Q: Which surface does this nanobody cover on its target, an alpha/beta hydrolase from Bacteroidota?

Target: MDFKQIDYLKMGNSRQQKAYDVLTAFQVFEKLKPYTPLLAGTIPIEIDLPGSDLDIICECGDHEDFASFLKETFGTMEGFEMKMKMFQGRTSTIANFTLEGIPVEIFGQQYPSAQQHAFRHMLVEHRILQERGVCFKAEVIRLKTEGMKTEPAFAYLLALEGDPYLALLELE

Starting nanobody: QVQLQESGGGLVQAGGSLRLSCAASGNNFRIDDAGWYRQAPGKEREFVAGIYEDITDYADSVKGRFTISRDNAKNTVYLQMNSLKPEDTAVYYCAATTNRDDTIYWGQGTQVTVSS

Predicted starting complex, target first:
């Protein structure tokens, strides 16, 4: 599975097919191309819940330029909001909006997209799902339905100790 | 009102060391997330090092040479810079959030110049 492209969504489940249609109709990845966009999160690996969003990870340079670009490009989309946050000393630009009923989040840092935690988490989680099979996947979804976040759910089922988000990356 | 003040910059020969400090002033807050950035002439501001609780992160260009640390009692973040190179020449900025909100506060910057 090549998660650096979105083509796998086209023949996926119904939520993935809708995501593909919306992303291509609005040319989201084409518009974000200068920022090396990658789709991450739960929809690509089929552990999404109702209401899960499309998470798009970007590498940006200047955050003010990136924020201006996002506002100019997506600012008229339903529910558009944008903020800056800091995560472990790194400044991040976050935009949220809705496309054809699908929530979208664009997350940018001055850091290569493929090395950002969200994308690495998705890759590790996908490998674990492939290795452990359908019963493990069902347990992940059950825990998430009960209110647990994704990485904590994986860490619980794998009996990992410490911070789930860091512990899971150690299995890369 | 939260204010960040960098200090410790200056001129140093290649191979030398400097220690930068970022003191946060104001009432009734603690530094939460913090980082150091730098901007060389004609370049974009770039991440150098970050710290949240006990977790640290570094740009590849400074790993093994720079160490970020914090003193919560003094609301101060430090950057120990060792084995300095001319390419480390830049204005260094600290950035931080506090326990009061998600606002990112920036310092005024301190010049570091590394001569060959």
């Amino acid at each position: 599975m090549d998660f650096k492209q979105i083509d796998y969504l086209k023949m996926g489940n119904s939520r993935q097919q809708k995501a593909y249609d919306v992303l291509t109709a609005f040319q989201v990845f084409e518009k974000l191309k200068p920022y090396t966009p990658l789709l991450a999160g739960t929809i690509p690996i089929e552990i999404d819940l109702p209401g899960s969003d499309l998470d798009i990870i970007c590498e940006c340079g200047d955050h003010e330029d990136f924020a201006s670009f996002l506002k100019e490009t997506f600012g008229t989309m339903e529910g558009f909001e944008m903020k800056m946050k800091m995560f472990q000393g790194r400044t991040s630009t976050i935009a949220n909006f809705t496309l054809e009923g699908i929530p979208v989040e664009i997350f940018g840092q001055q850091y290569p997209s493929a090395q950002q935690h969200a994308f690495r988490h998705m890759l590790v989680e996908h490998r674990i799902l492939q290795e452990r099979g359908v019963c493990f996947k069902a347990e992940v979804i059950r825990l998430k339905t009960e209110g647990m976040k994704t990485e904590p759910a994986f860490a619980y089922l794998l009996a990992l100790e410490g911070d789930p988000y860091l512990a899971l990356l150690e299995l890369e | 009102q939260v204010q960040l003040q960098e200090s410790g910059g200056g001129l140093v020969q290649a191979g030398g060391s400097l220690r930068l400090s970022c003191a946060a002033s104001g009432n009734n807050f603690r530094i939460d997330d913090a980082g150091w950035y730098r901007q060389a002439p004609g370049k974009e501001r770039e991440f150098v090092a970050g710290i949240y609780e006990d977790i640290t992160d570094y740009a590849d260009s400074v790993k093994g040479r720079f160490t970020i640390s914090r003193d919560n009692a003094k609301n101060t973040v430090y950057l120990q810079m060792n084995s300095l190179k001319p390419e480390d020449t830049a204005v260094y900025y600290c950035a931080a959030t506090t326990n009061r909100d998600d606002t990112i506060y920036w310092g005024q910057g301190t010049q570091v110049t590394v001569s060959s």

A: Mainly the target's M84 to T91, two strands and their connecting turn. The binder's CDR3 meets the strands, CDR1 and CDR2 meet the turn, and the framework extends to neighbouring loops. Numbering is sequential along each chain, not an antibody scheme. All structures and effects here are computed predictions, judged at the interface rather than measured. Each mutant is built on and compared with the reference, the best design so far.

Q: What does I104A do in CDR3?

A: Predicted affinity is much lower. The isoleucine rests against the target's M84, K85, M86 and T91. Alanine offers less hydrophobic surface, but the mutant cannot be placed reliably, leaving the cause uncertain.

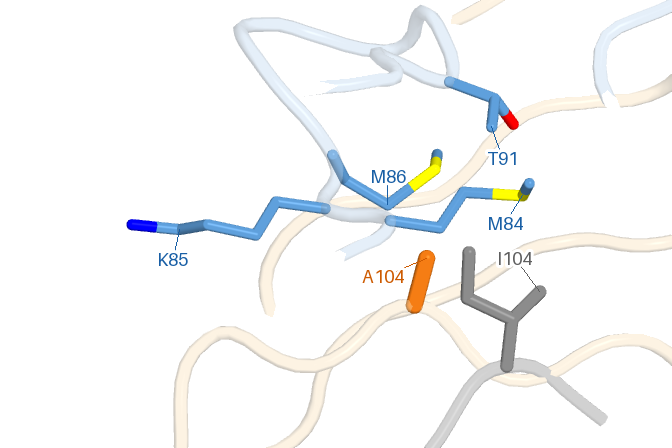
I104A beside target M84, K85, M86 and T91, with the old side chain gray, the new orange and target residues blue. Here and below, any dashes link polar atoms that lie close in one sampled model; the discussion ignores those that don't recur across predictions.

Q: And N28T, A34V, Y52S and T97D together?

A: They are expected to hurt badly, and no dependable pose emerges. Serine removes the ring lying against target Q88, while aspartate brings charge near hydrophobic target M86. Either could contribute.

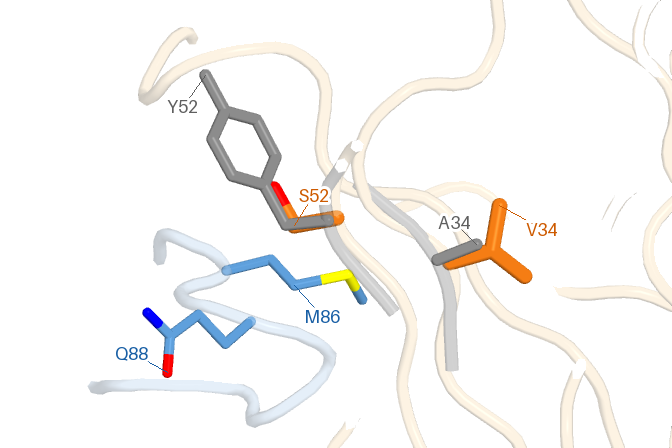
Y52S and A34V overlaid on the reference pose, near target M86 and Q88.

Q: What about D33E in CDR1?

A: The modelled interaction gets weaker. D33 hydrogen-bonds to the target backbone at Q88 and G89. Glutamate's extra carbon may spoil that geometry, though its placement is uncertain.

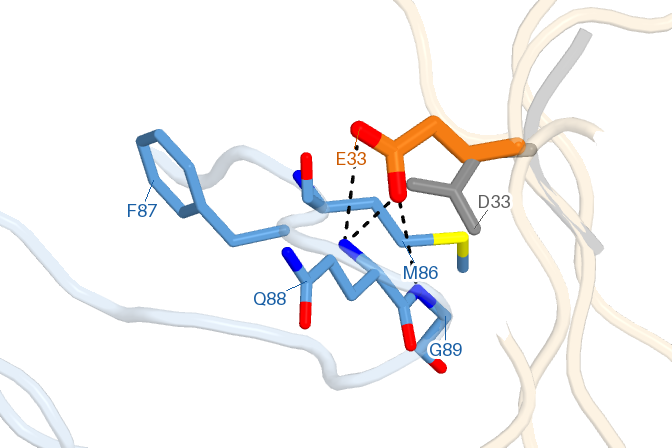
D33E beside target M86 to G89.

Q: How do T97S and I104A fare in CDR3?

A: Predicted affinity is much higher, making this the reference. S97 and A95 pack against target M86, and binder positions 104 and 102 gain backbone hydrogen bonds with target M84 and M86, although two bonds to target G89 disappear. Smaller side chains may let the backbones pair. Since I104A alone is expected to hurt, its effect depends on context.

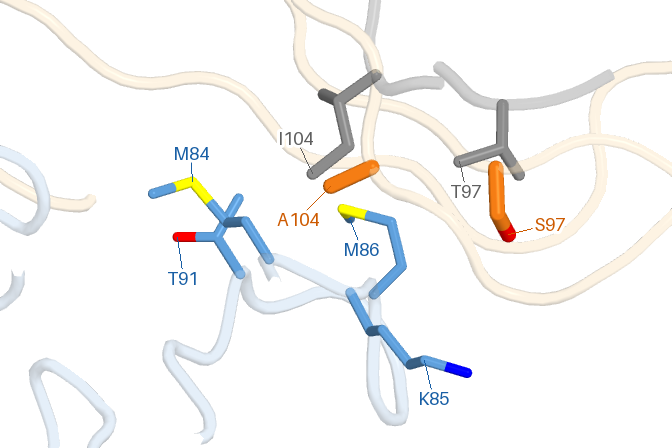
I104A and T97S beside target M84, K85, M86 and T91.

Q: What happens with D32Y, I55Y, R100D and D102R?

A: They are predicted to stabilize the complex, and all carry forward. Y55 reaches the target's Q88, H117 and L166. R102 gives up a salt bridge to target K85 but packs against it and F87, keeping the backbone bond. Binder positions 32 and 100 make no lasting contact. Added packing may explain the gain, though no mutation is isolated.

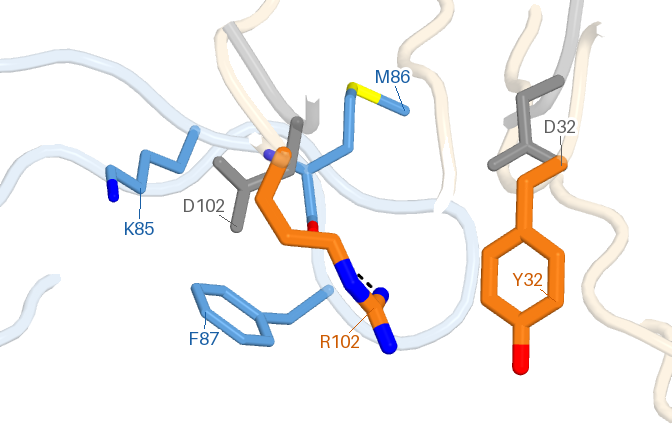
D102R and D32Y, with target K85, M86 and F87.

Q: And reverting one of those, with Y55I?

A: Predicted affinity is essentially unchanged, so the reference stays. Isoleucine keeps target L166 but loses Q88 and H117, suggesting those contacts add little in this background.

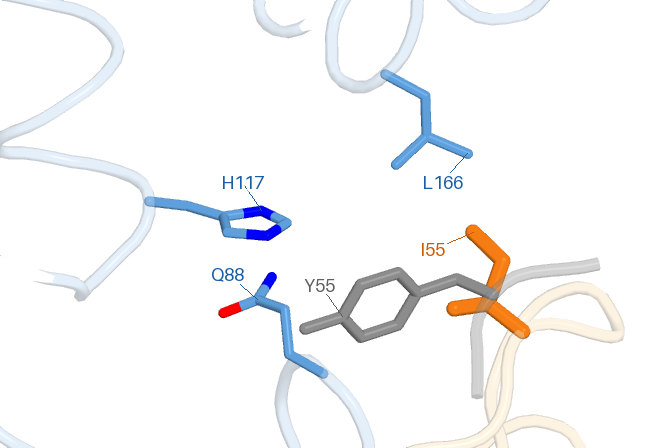
Y55I beside target Q88, H117 and L166.

Q: What does G50L do in CDR2?

A: It is predicted to destabilize the complex greatly. Glycine only grazes target G89, whereas leucine presses against G89 and R90. Contacts elsewhere with the target's F87, T91 and L166 are lost, so the bulk may displace the binder.

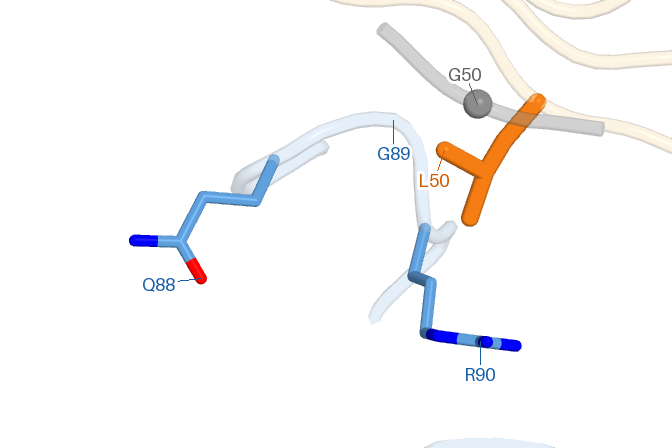
G50L beside target Q88, G89 and R90.

Q: How about G50T, D57E, R102E and T103I?

A: The modelled interaction gets far weaker, with no trustworthy pose. Crowding target G89 or disturbing the salt bridge between binder D57 and target R90 could contribute.

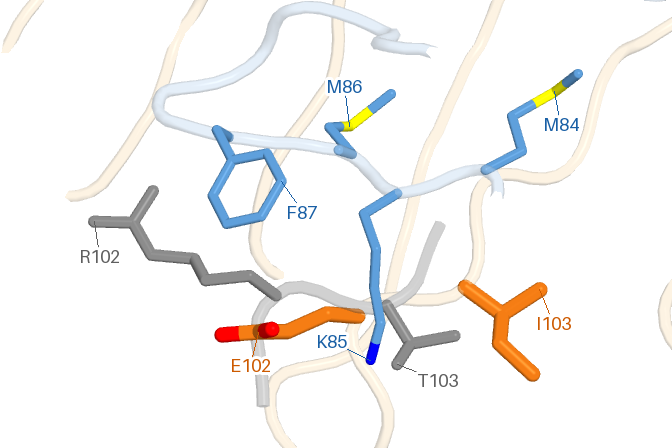
R102E and T103I beside target M84 to F87.

Q: And Y52H with A95S?

A: Predicted affinity is much lower. Histidine retains target Q88 but loses tyrosine's packing against target L166 and hydrogen bond to D163. S95 keeps target M86 and adds a hydrogen bond to T91. The shorter ring is a plausible cause, though serine may share responsibility.

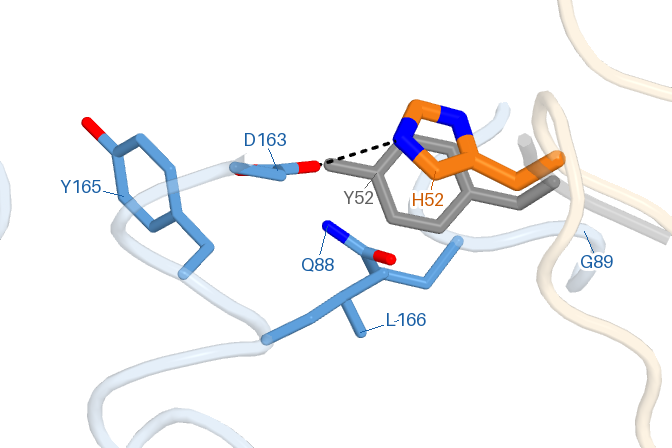
Y52H among target Q88, G89, D163, Y165 and L166.

Q: What comes of D33G, A34E, Y52L and T103L?

A: They are expected to hurt. The binder sits differently, with L52 against the target's M82, K83 and M84. Losing D33's hydrogen bonds to the turn may release the earlier pose.

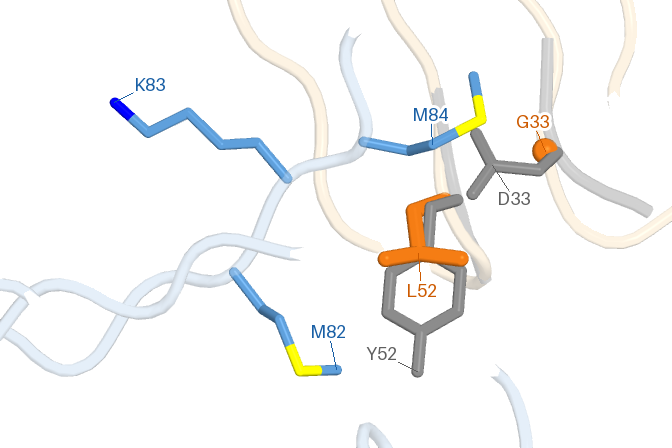
Y52L and D33G near target M82, K83 and M84, with the reference overlaid on the new pose.

Q: And G50S, Y52N, S97L and R102E?

A: These are predicted to destabilize the complex severely, leaving its arrangement unresolved. Asparagine lacks the ring spanning target Q88 and L166, and leucine may crowd target M86.

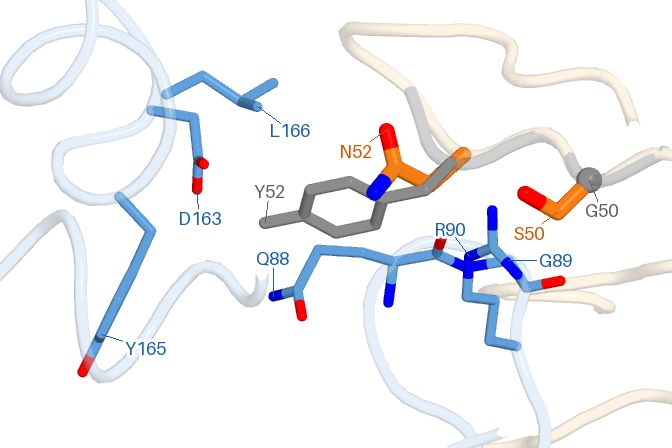
Y52N and G50S overlaid on the reference pose, near target Q88, G89, D163 and L166.

Q: What does E53L do in CDR2?

A: The modelled interaction gets stronger, and this becomes the reference. Glutamate sits near the target's negatively charged D163, while leucine packs against D163 and L166. The mutation probably both relieves repulsion and adds nonpolar contact.

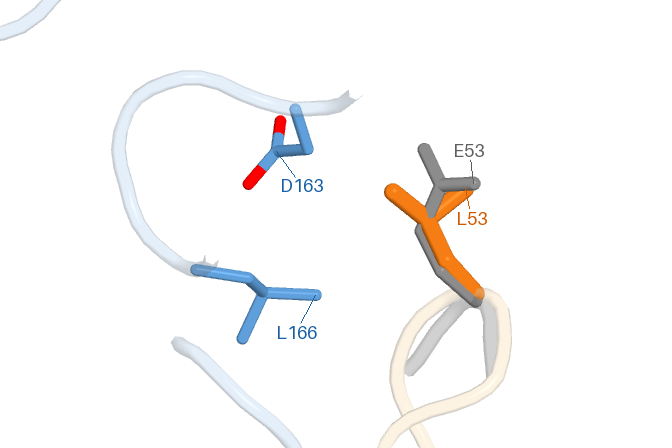
E53L beside target D163 and L166.

Q: How do D33Q, G50V, L53Q and Y55V fare?

A: Predicted affinity is far lower, and the pose is unreliable. The set alters residues facing both the target's turn and its D163 and L166 patch, so no single cause stands out.

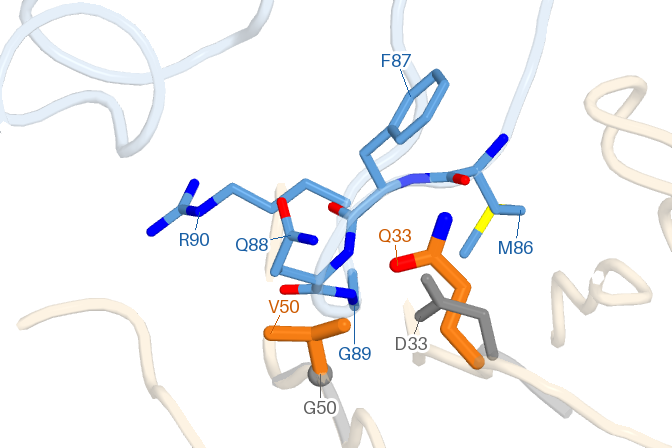
D33Q and G50V overlaid on the reference pose, near target M86 to R90.

Q: What about Y55N with T103S?

A: The pair is expected to hurt. Asparagine keeps target L166 but loses Q88 and H117, including a hydrogen bond Y55 now makes to H117. Binder position 103 only brushes the target either way, so losing the ring seems the likelier cause.

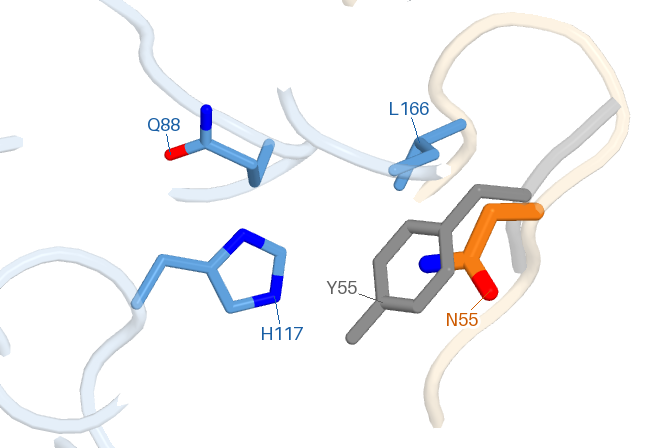
Y55N beside target Q88, H117 and L166.

Q: And D33S, I51K, Y52G and Y55V?

A: The modelled interaction gets much weaker, with no clear placement. The side chains that hydrogen-bond to the target's turn, D163 and H117 are all replaced, plausibly removing several anchors at once.

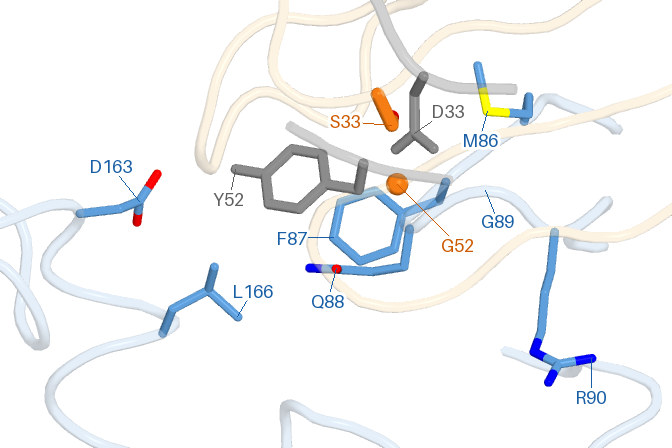
D33S and Y52G near target M86 to R90, D163 and L166.

Q: What does G50Y do?

A: It is expected to hurt greatly. No convincing pose is found, but as with leucine, there seems to be too little room beside target G89.

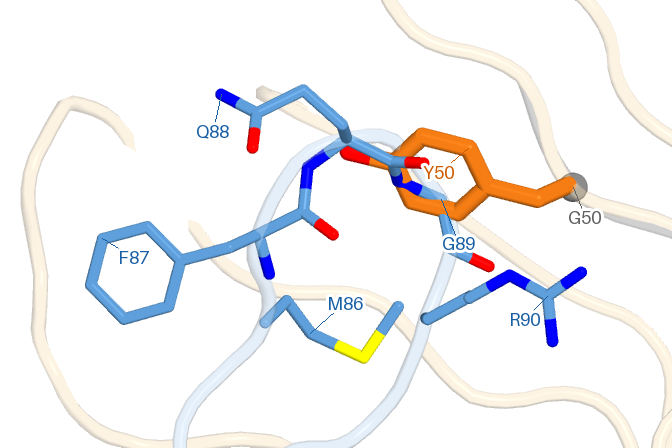
G50Y overlaid on the reference pose, near target M86 to R90.

Q: And Y55I on the current reference?

A: Predicted affinity is lower this time. Isoleucine keeps only target L166, and binder Y52 loses its hold on target D163. With L53 present, Y55 hydrogen-bonds to target H117, which may explain why the same mutation now matters.

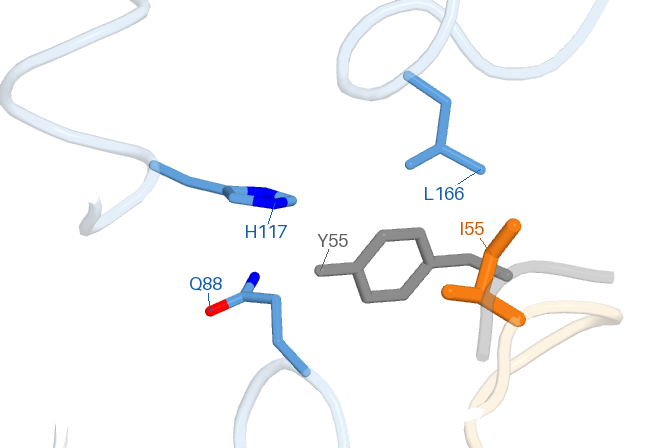
Y55I beside target Q88, H117 and L166.

Q: What about restoring starting residues with L53E, Y55I, R102D and A104I?

A: That is predicted to destabilize the complex substantially. D102 forms salt bridges with target K83 and K85, but CDR3's backbone bonds to target M84 and M86 vanish, along with CDR2's hydrogen bonds to target H117 and D163. Charge pairing apparently cannot make up for that fit.

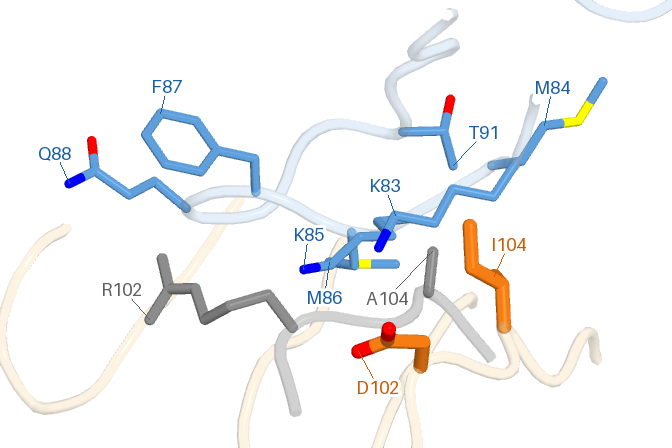
A104I and R102D beside target K83 to Q88 and T91.

Q: Which design is best overall?

A: The one carrying D32Y, E53L, I55Y, T97S, R100D, D102R and I104A. Its predicted affinity is much higher than the starting nanobody's, and its interface is modelled confidently.

Sequence: QVQLQESGGGLVQAGGSLRLSCAASGNNFRIYDAGWYRQAPGKEREFVAGIYLDYTDYADSVKGRFTISRDNAKNTVYLQMNSLKPEDTAVYYCAASTNDDRTAYWGQGTQVTVSS

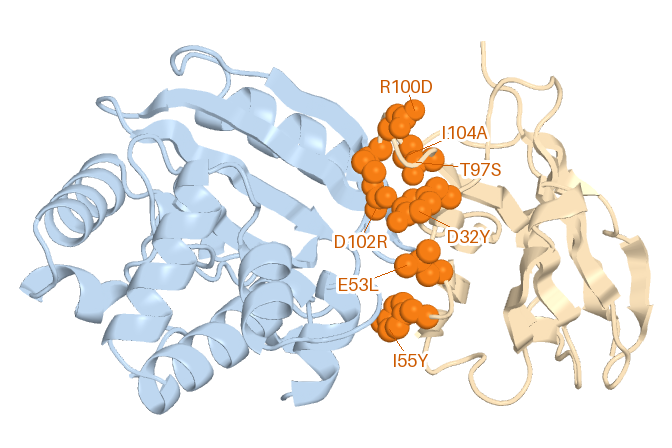
The final complex, with the target pale blue, the binder pale orange and mutated side chains as orange spheres.

Q: What does this target want from a binder?

A: The predictions favor small residues at binder positions 97 and 104 together, with CDR3 pairing its backbone to target M84 and M86. At the target's turn, they favor a short aspartate at binder position 33 and glycine at 50. In CDR2, they favor tyrosines at 52 and 55 and a nonpolar leucine at 53, covering the target's Q88, H117, D163 and L166. Binder D57's salt bridge to target R90 and the framework contacts persist, though their contributions are not isolated. The predictions argue against bulk at binder position 50, negative charge at 53, shrinking those tyrosines, and trading backbone pairing for salt bridges.